Engineer: The target is a ribosomal subunit interface protein from Allokutzneria, possibly a single domain of it. How does the starting minibinder sit on it?

Target: MSFVDVRSWTPAALSVAEAAHRFLVDVAATHGALSVTAVVADRGDAGVEITLRFGAGKQVGGSVSAHVGDDEDVCAAVADRLREMMIDYLFGAWPECPGHGHPAASRRLASAVWVCPTEGEKHFAVPVGRYPHKVNVPL

Starting binder: MRLEEYIGDYRVDIEVEREGDSLYIELDAYDPDGEAFMSMLPIYSPDEDPIVYIPPSEPGDTPLDEISRVFRGVMALAEEVVERVQ

Backbone model:
């Protein structure tokens, strides 16, 4: 077949990259003025690494769990890890659980969701990538 | 070699370059509005890791299954290009 020593993306690493994109939609929805880039590297046996770049030379990176179930399980795990990076960068709760003073949790329910950690879906649950927009970031 | 492909309304610009023992393939996907969506560098070299770059997102209504379809489509294009140039 091929004579080139090829290391292509694994399905698990591609799923992580897809989840990172869904996550960045939520960053944009909550902090539209904050330009965040994600860099996803498939490091083979060393796992999958994500770096969030916040501009001005600021970045945070780490490994994520890629072999945790189906694509929605991966998304919940990736969102949870990246949420920690956001909280570390912002020095504050993110994403906010509406009406409460704590962050939403990332869980796999029917899909990967942001959900109220104390009152569950009864209070707040939205798919990762669908966090409600903050109206009118001034342009 | 330069190619232009489409995944639905997403344009994918593909650039292929051989450098010594390495084959560099860059795929840059753009959304229907012409904004950068993602880039994939499946570098076929023993010493380099494949990388995806995801630029800053806009708040928006992109269907979640559309995101997955484009990422998977870009990966499939990358694999097709590798088979073509061997």
């Amino acid at each position: 077949m091929s004579f080139v020593d090829v290391r292509s993306w694994t399905p698990a690493a591609l799923s992580v990259a897809e989840a990172a994109h869904r996550f960045l939609v939520d960053v944009a929805a909550t902090h539209g003025a904050l330009s965040v880039t994600a860099v996803v590297a498939d490091r083979g046996d060393a796992g999958v690494e994500i770096t969030l770049r916040f501009g001005a030379g600021k970045q945070v990176g780490g490994s994520v769990s890629a072999h945790v179930g189906d694509d929605e399980d991966v998304c919940a795990a990736v969102a949870d890890r990246l949420r920690e990076m956001m909280i570390d960068y912002l020095f504050g709760a993110w994403p906010e659980c509406p009406g409460h003073g704590h962050p939403a949790a990332s869980r796999r329910l029917a899909s990967a969701v942001w959900v109220c950690p104390t009152e569950g879906e009864k209070h707040f649950a939205v798919p990762v990538g669908r966090y409600p927009h903050k109206v009118n970031v001034p342009l | 070699m330069r190619l232009e492909e489409y995944i639905g309304d997403y344009r994918v610009d593909i650039e292929v370059e051989r450098e010594g023992d390495s084959l560099y393939i860059e795929l840059d996907a753009y959304d229907p509005d012409g904004e950068a969506f993602m880039s994939m560098l499946p570098i076929y070299s023993p010493d380099e890791d494949p990388i995806v770059y995801i630029p800053p997102s806009e708040p928006g209504d992109t269907p979640l299954d559309e995101i997955s379809r484009v990422f998977r489509g870009v990966m499939a294009l990358a694999e097709e290009v590798v088979e073509r140039v061997q």

Analyst: Every structure and outcome here is computed rather than measured. The binder's fifth strand pairs with a target strand, binder V52 and I54 making backbone hydrogen bonds to target V40 and A38. The binder's helix lies against a target helix, with F71 on target L14, A17, E18 and H21.

Engineer: How do P59L and M75L affect the bound state?

Analyst: It is predicted to be essentially unaltered, so the starting design remains the incumbent. Loop residue L59 keeps target A28 and H133 but loses A29. In the helix, L75 covers target W9 and L14 as methionine does, a like-for-like hydrophobic swap.

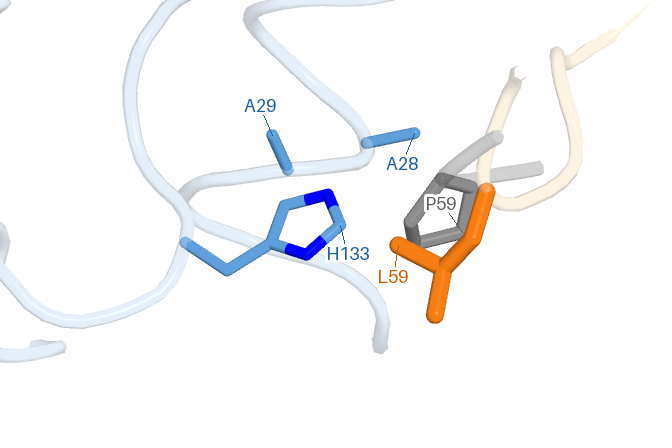
P59L beside target A28, A29 and H133, with the old side chain gray, the new one orange and target residues blue. Here and below, any dashes link polar atoms that lie close in one sampled model; the discussion ignores those that don't recur across predictions.

Engineer: Is binding better after S45P, E48Y and Q86L?

Analyst: No, it's predicted to be far worse. Loop positions 45 and 48 have no lasting target contact before or after. Terminal L86 trades a hydrogen bond to target S2 for packing on V4. Binder D49 loses its salt bridge to target R7, and P50 its backbone bond to target D42, so the loop mutations may disturb their neighbours.

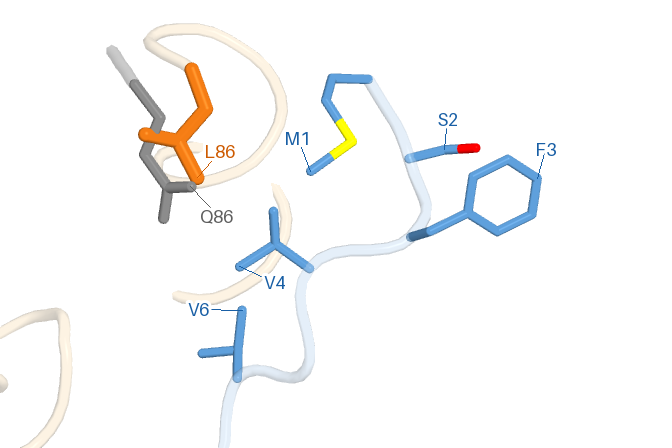
Q86L with target M1, S2, F3, V4 and V6.

Engineer: Do S57L and I67V leave binding unchanged?

Analyst: No, predicted binding goes up, and this mutant becomes the incumbent. Loop residue L57 keeps target L24 and V25 and adds H21, plausibly suiting that largely hydrophobic helix face. V67, in the binder's helix, still touches target H21. Either mutation could be responsible.

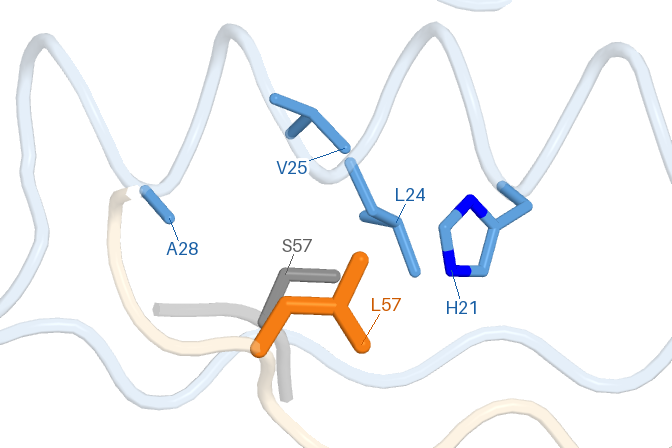
S57L with target H21, L24, V25 and A28.

Engineer: What do L23Q and L64V do to the complex?

Analyst: Its predicted stability barely moves, and the incumbent stays. Strand residue 23 touches target F3 either way. The shorter V64 in the helix keeps target R22 but loses R130, as does binder T62, apparently at little cost.

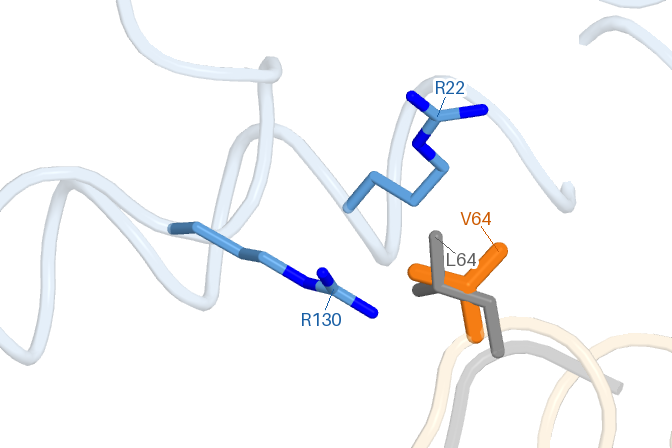
L64V with target R22 and R130.

Engineer: Do S68L and F71L, both in the helix, improve binding?

Analyst: No, the prediction is much worse. L68 rests against target E18 but cannot hydrogen-bond to it as serine does. L71 keeps target A17, E18 and H21 but no longer reaches L14. Losing the broad aromatic ring may matter, though the two effects can't be separated.

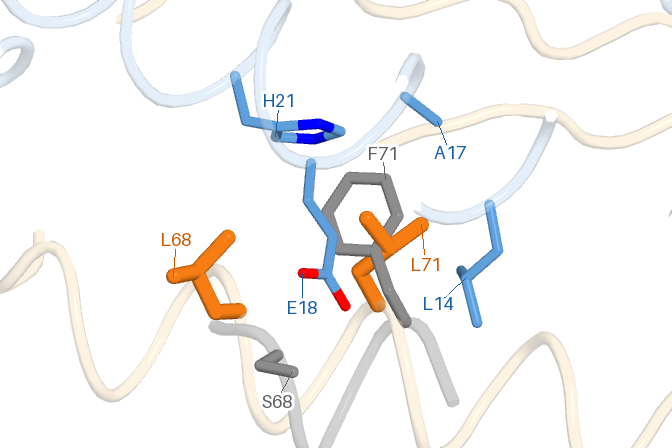
F71L and S68L with target L14, A17, E18 and H21.

Engineer: Does binding stay the same with S68R and V85D?

Analyst: Yes, about the same in the prediction, so neither is kept. R68 replaces the hydrogen bond with salt bridges to target E18 and E72, but sits near the positive target R22, which may offset them. D85, at the helix end, gives up a faint contact with target F3.

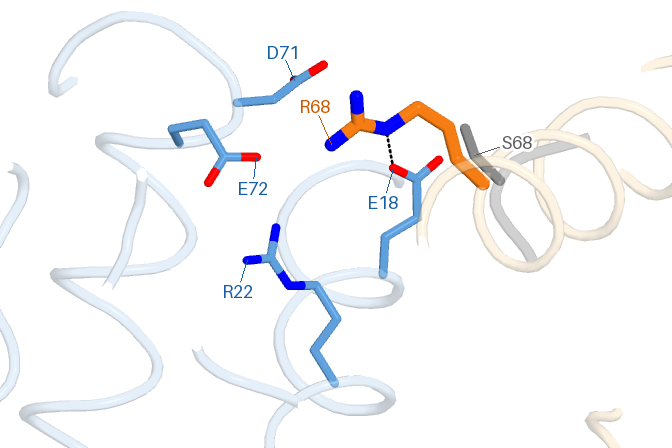
S68R with target E18, R22, D71 and E72.

Engineer: How would you characterise the impact of I43W and F71R?

Analyst: The bound state is predicted to be greatly destabilised, and the mutant has no reliable placement on the target. Strand residue I43 has no stable target contact to lose, though tryptophan could strain the fold. Arginine at 71 would put a charge where phenylalanine covers target L14 and A17. Both explanations are conjecture.

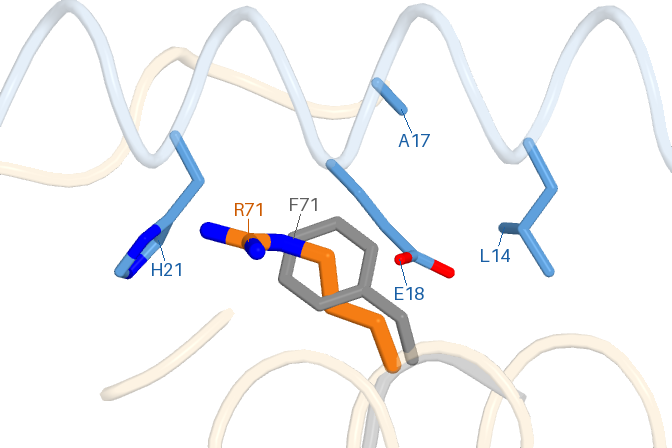
F71R laid onto the earlier design's pose, with target L14, A17, E18 and H21.

Engineer: Is binding better with P46Y and V52I?

Analyst: Not better; it's predicted to be about level. Loop position 46 stays clear of the target. I52 keeps valine's packing on target W9 and A17 and its backbone bond to V40, as befits another branched, strand-friendly residue.

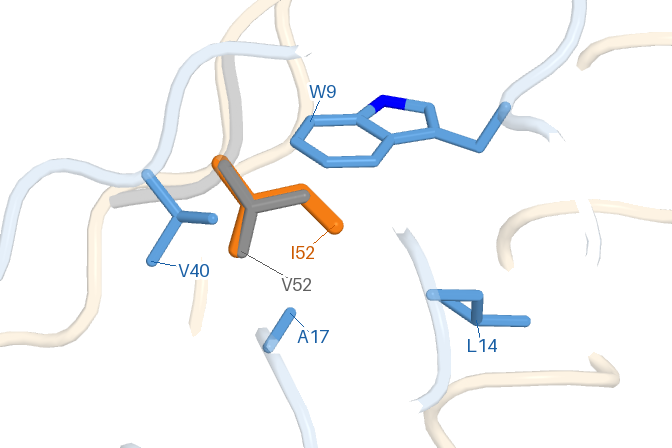
V52I with target W9, L14, A17 and V40.

Engineer: Do D21M and E79N leave binding where it is?

Analyst: No, computed binding improves, and both are carried forward. Loop residue 21 goes from grazing target M1 and F3 to grazing F3 and V4. Helix residue N79 now brushes target W9, and binder Y44 gains packing on that tryptophan. Removing two negative charges might help, but such light contacts don't explain the gain.

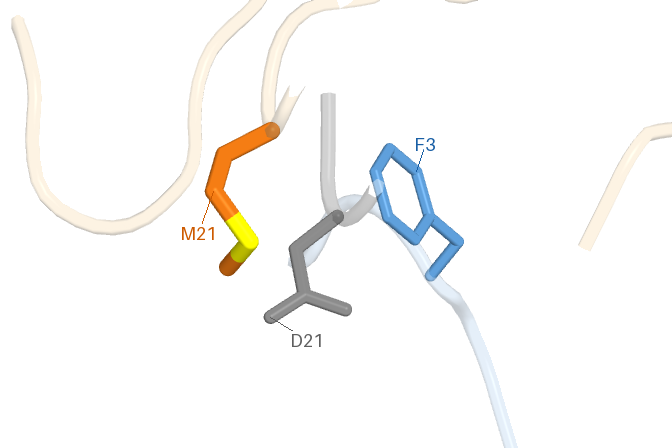
D21M near target F3, with the old binder laid onto the new pose.

Engineer: How does the bound state respond to D49P and M75I?

Analyst: It's predicted to be destabilised. In the loop, P49 touches target A41 and R43 but cannot form aspartate's salt bridge to R43. I75 keeps target L14 and loses W9, which methionine and leucine both reach. Either loss could contribute.

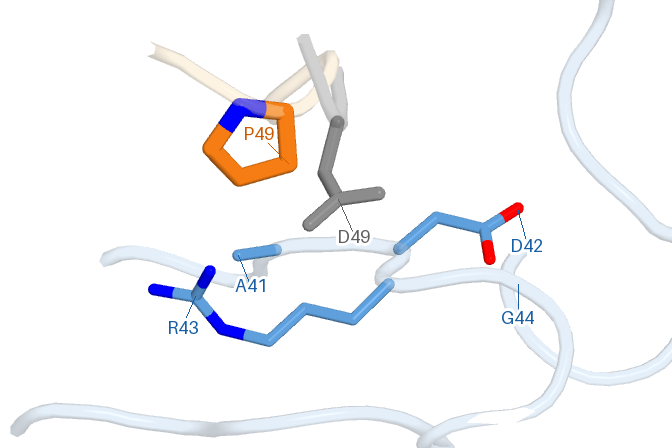
D49P with target A41, D42, R43 and G44.

Engineer: Are I51V and I54N, on the pairing strand, an improvement?

Analyst: No, predicted binding is far weaker. V51 still touches target A41. N54 keeps the backbone bond to target A38 and adds a bond to A17's backbone, but loses packing on H21 and L24. Binder L57 also leaves target L24 and V25. A polar amide probably suits this hydrophobic site poorly.

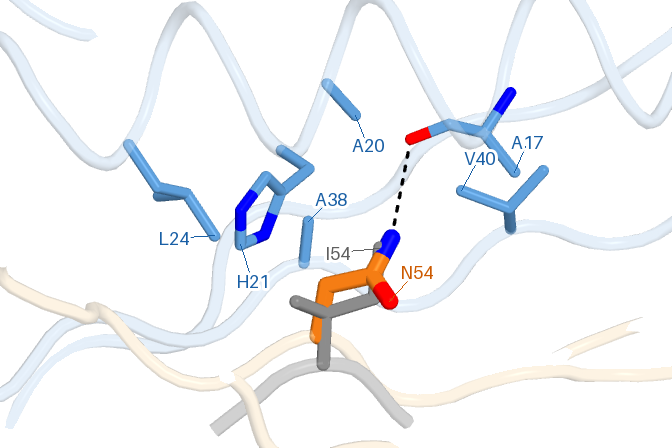
I54N with target A17, A20, H21, L24, A38 and V40.

Engineer: Is binding unchanged by P56W and L57F?

Analyst: No, it falls steeply in the prediction. Proline lies on target S35 and V36, whereas W56 finds no lasting contact. F57 keeps target H21 but loses L24 and V25. Two bulky rings side by side may not fit this loop against the target.

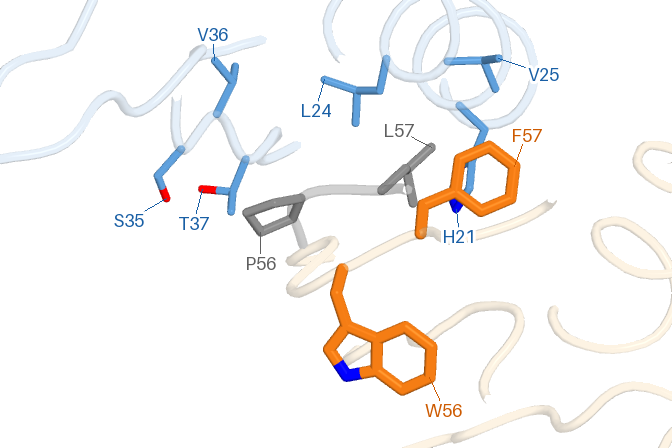
L57F and P56W with target H21, L24, V25, S35, V36 and T37.

Engineer: What is the effect of V52A and E58K on the complex?

Analyst: It's computed to be less stable. A52 retains target W9 and the backbone bond to V40, but loses side-chain packing on V40. Loop residue 58 only skims target A28 with either charge. Alanine's smaller size and weaker strand preference are plausible causes, though the charge reversal could matter too.

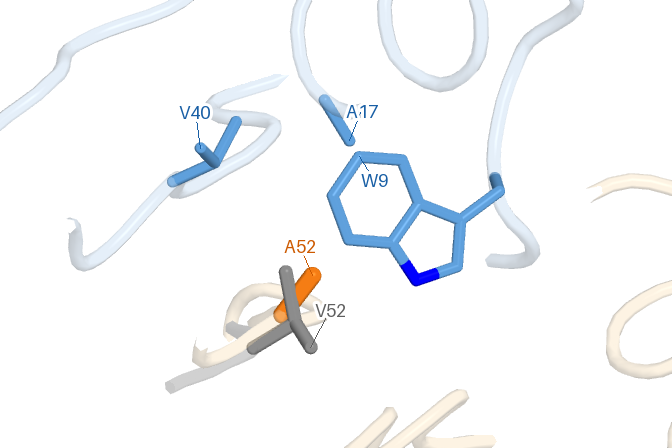
V52A with target W9, A17 and V40.

Engineer: Is binding better after the loop mutations S45N, P50N and L57S?

Analyst: Better, yes, as predicted, and this mutant is the new incumbent. N45 grazes target V6 as serine does. N50 keeps target W9 and the backbone bond to D42, and adds a hydrogen bond to R7's backbone. Binder E48 also gains a backbone bond to target R7. The restored S57 trades packing on target H21, L24 and V25 for a hydrogen bond to H21. Better anchoring at target R7 may explain the gain, and leucine at 57 appears dispensable here.

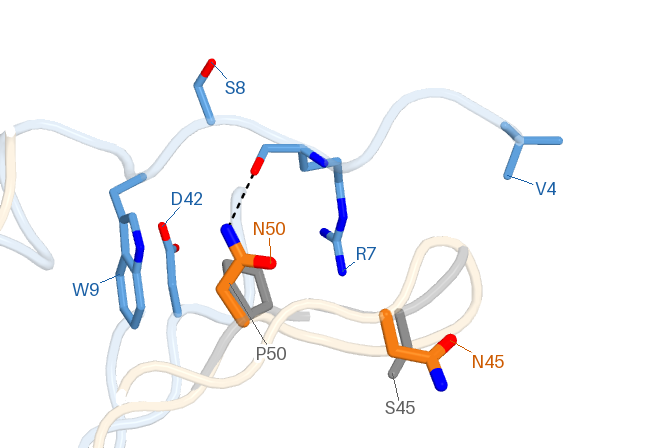
P50N and S45N with target V4, R7, S8, W9 and D42.

Engineer: Do N50Y and I51R leave binding unchanged?

Analyst: Yes, roughly unchanged in the prediction, so the incumbent stands. Y50 preserves the bonds to target R7 and D42, still touches W9 and adds packing on R7. R51 contacts target A41 just as isoleucine does, suggesting a tolerant position.

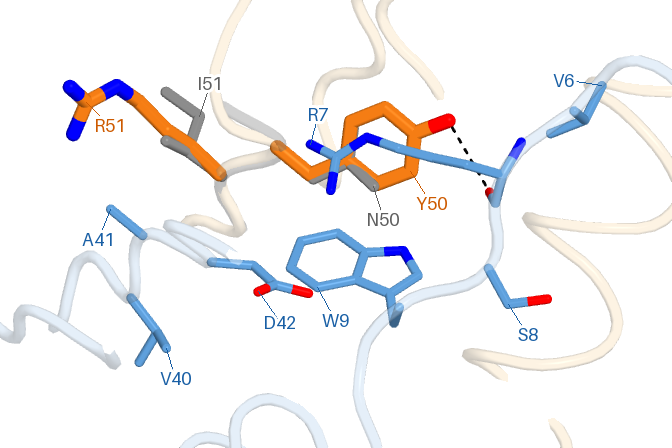
N50Y and I51R with target V6, R7, S8, W9, V40, A41 and D42.

Engineer: How would you describe the bound state with I51T and P56L?

Analyst: It's predicted to be about as stable as before. T51 keeps target A41. L56 extends from target V36 onto L24, V27 and A28, yet the wider hydrophobic contact brings no evident gain.

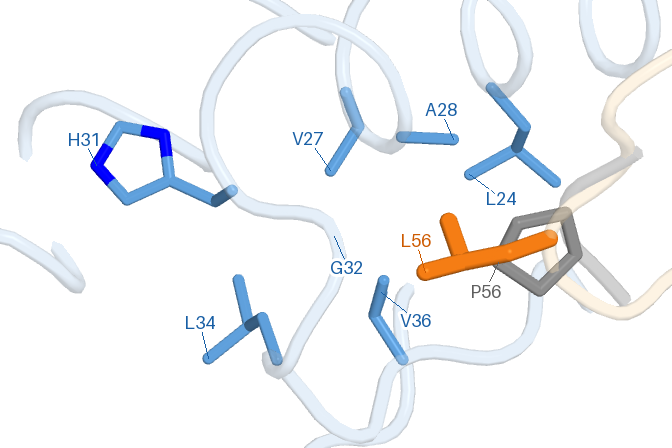
P56L with target L24, V27, A28, H31, G32, L34 and V36.

Engineer: Do N50I and D61Y make binding better?

Analyst: No, it's predicted to be worse. I50 touches target R7, S8 and W9 and keeps the backbone bond to D42, but loses the bond to R7. Binder E48 and Y44 lose their hydrogen bonds to target R7 and W9. Loop residue 61 hardly meets target R130 either way. Since the Y50 mutant keeps these bonds and holds level, their loss is a plausible cause.

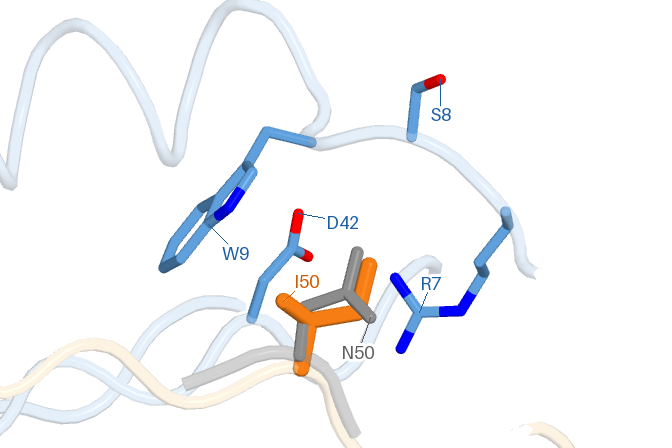
N50I with target R7, S8, W9 and D42.

Engineer: Does binding stay level with V52I and I54A?

Analyst: No, predicted binding drops sharply. I52 keeps valine's contacts with target W9 and V40. A54 holds the backbone bond to target A38 but loses packing on A17, H21 and L24. V52I is tolerated in an earlier mutant, so the missing bulk at 54 is the likelier cause.

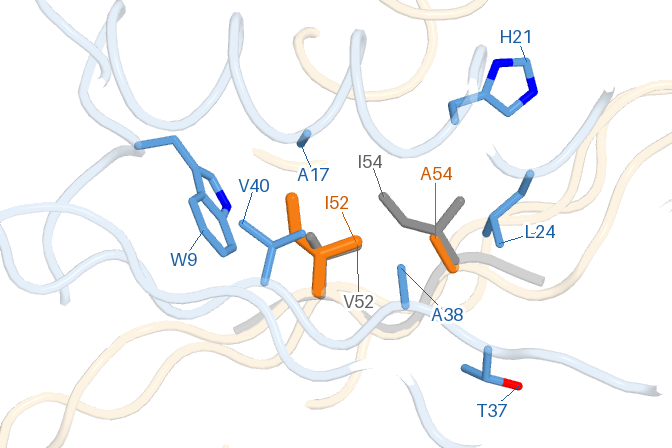
I54A and V52I with target W9, A17, H21, L24, T37, A38 and V40.

Engineer: What impact do P56R and Q86M have on the bound state?

Analyst: Very little is predicted, and neither is kept. Beyond proline's contact with target V36, R56 reaches L24, A28 and G32, and bonds to the backbones of H31, G32, L34 and V36. M86 packs on target F3 and V6, where glutamine only skims V4 to V6. Binder I54 loses target L24, perhaps cancelling these additions.

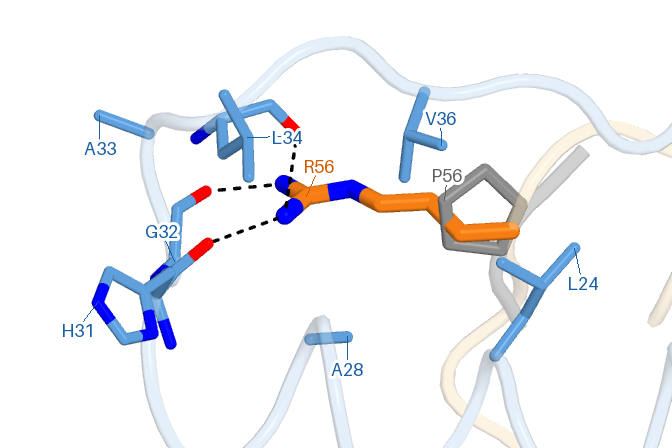
P56R with target L24, A28, H31, G32, A33, L34 and V36.

Engineer: Which design comes out best overall?

Analyst: The incumbent carrying D21M, S45N, P50N, I67V and E79N, with serine back at 57. Its interface is confidently modelled, and its predicted binding is far better than the starting design's.

Final binder: MRLEEYIGDYRVDIEVEREGMSLYIELDAYDPDGEAFMSMLPIYNPDEDNIVYIPPSEPGDTPLDEVSRVFRGVMALANEVVERVQ

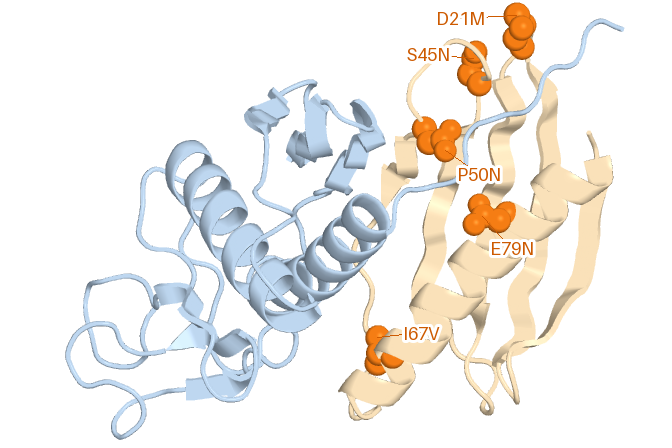
The whole final complex, with the target pale blue, the binder pale orange and side chains that differ from the start as orange spheres.

Engineer: So what does this target want from a binder?

Analyst: The predictions favor backbone pairing from binder positions 50, 52 and 54 to target D42, V40 and A38. They favor valine or isoleucine at 52 against target W9, isoleucine at 54 against A17, H21 and L24, and phenylalanine at 71 on the same target helix. Methionine or leucine at 75 covers target W9 and L14.

Around that core, they favor binder D49 pairing with target R43, asparagine or tyrosine at 50 bonding to target R7, and a polar partner for target E18 at 68. Position 51 accepts varied side chains, and extra contacts from leucine or arginine at 56 bring no predicted gain.

They disfavor alanine or asparagine at 54, alanine at 52, leucine or arginine at 71, isoleucine at 50, proline at 45 or 49, and paired aromatics at 56 and 57. Each of these comes with other mutations, so the position-by-position preferences remain inferences.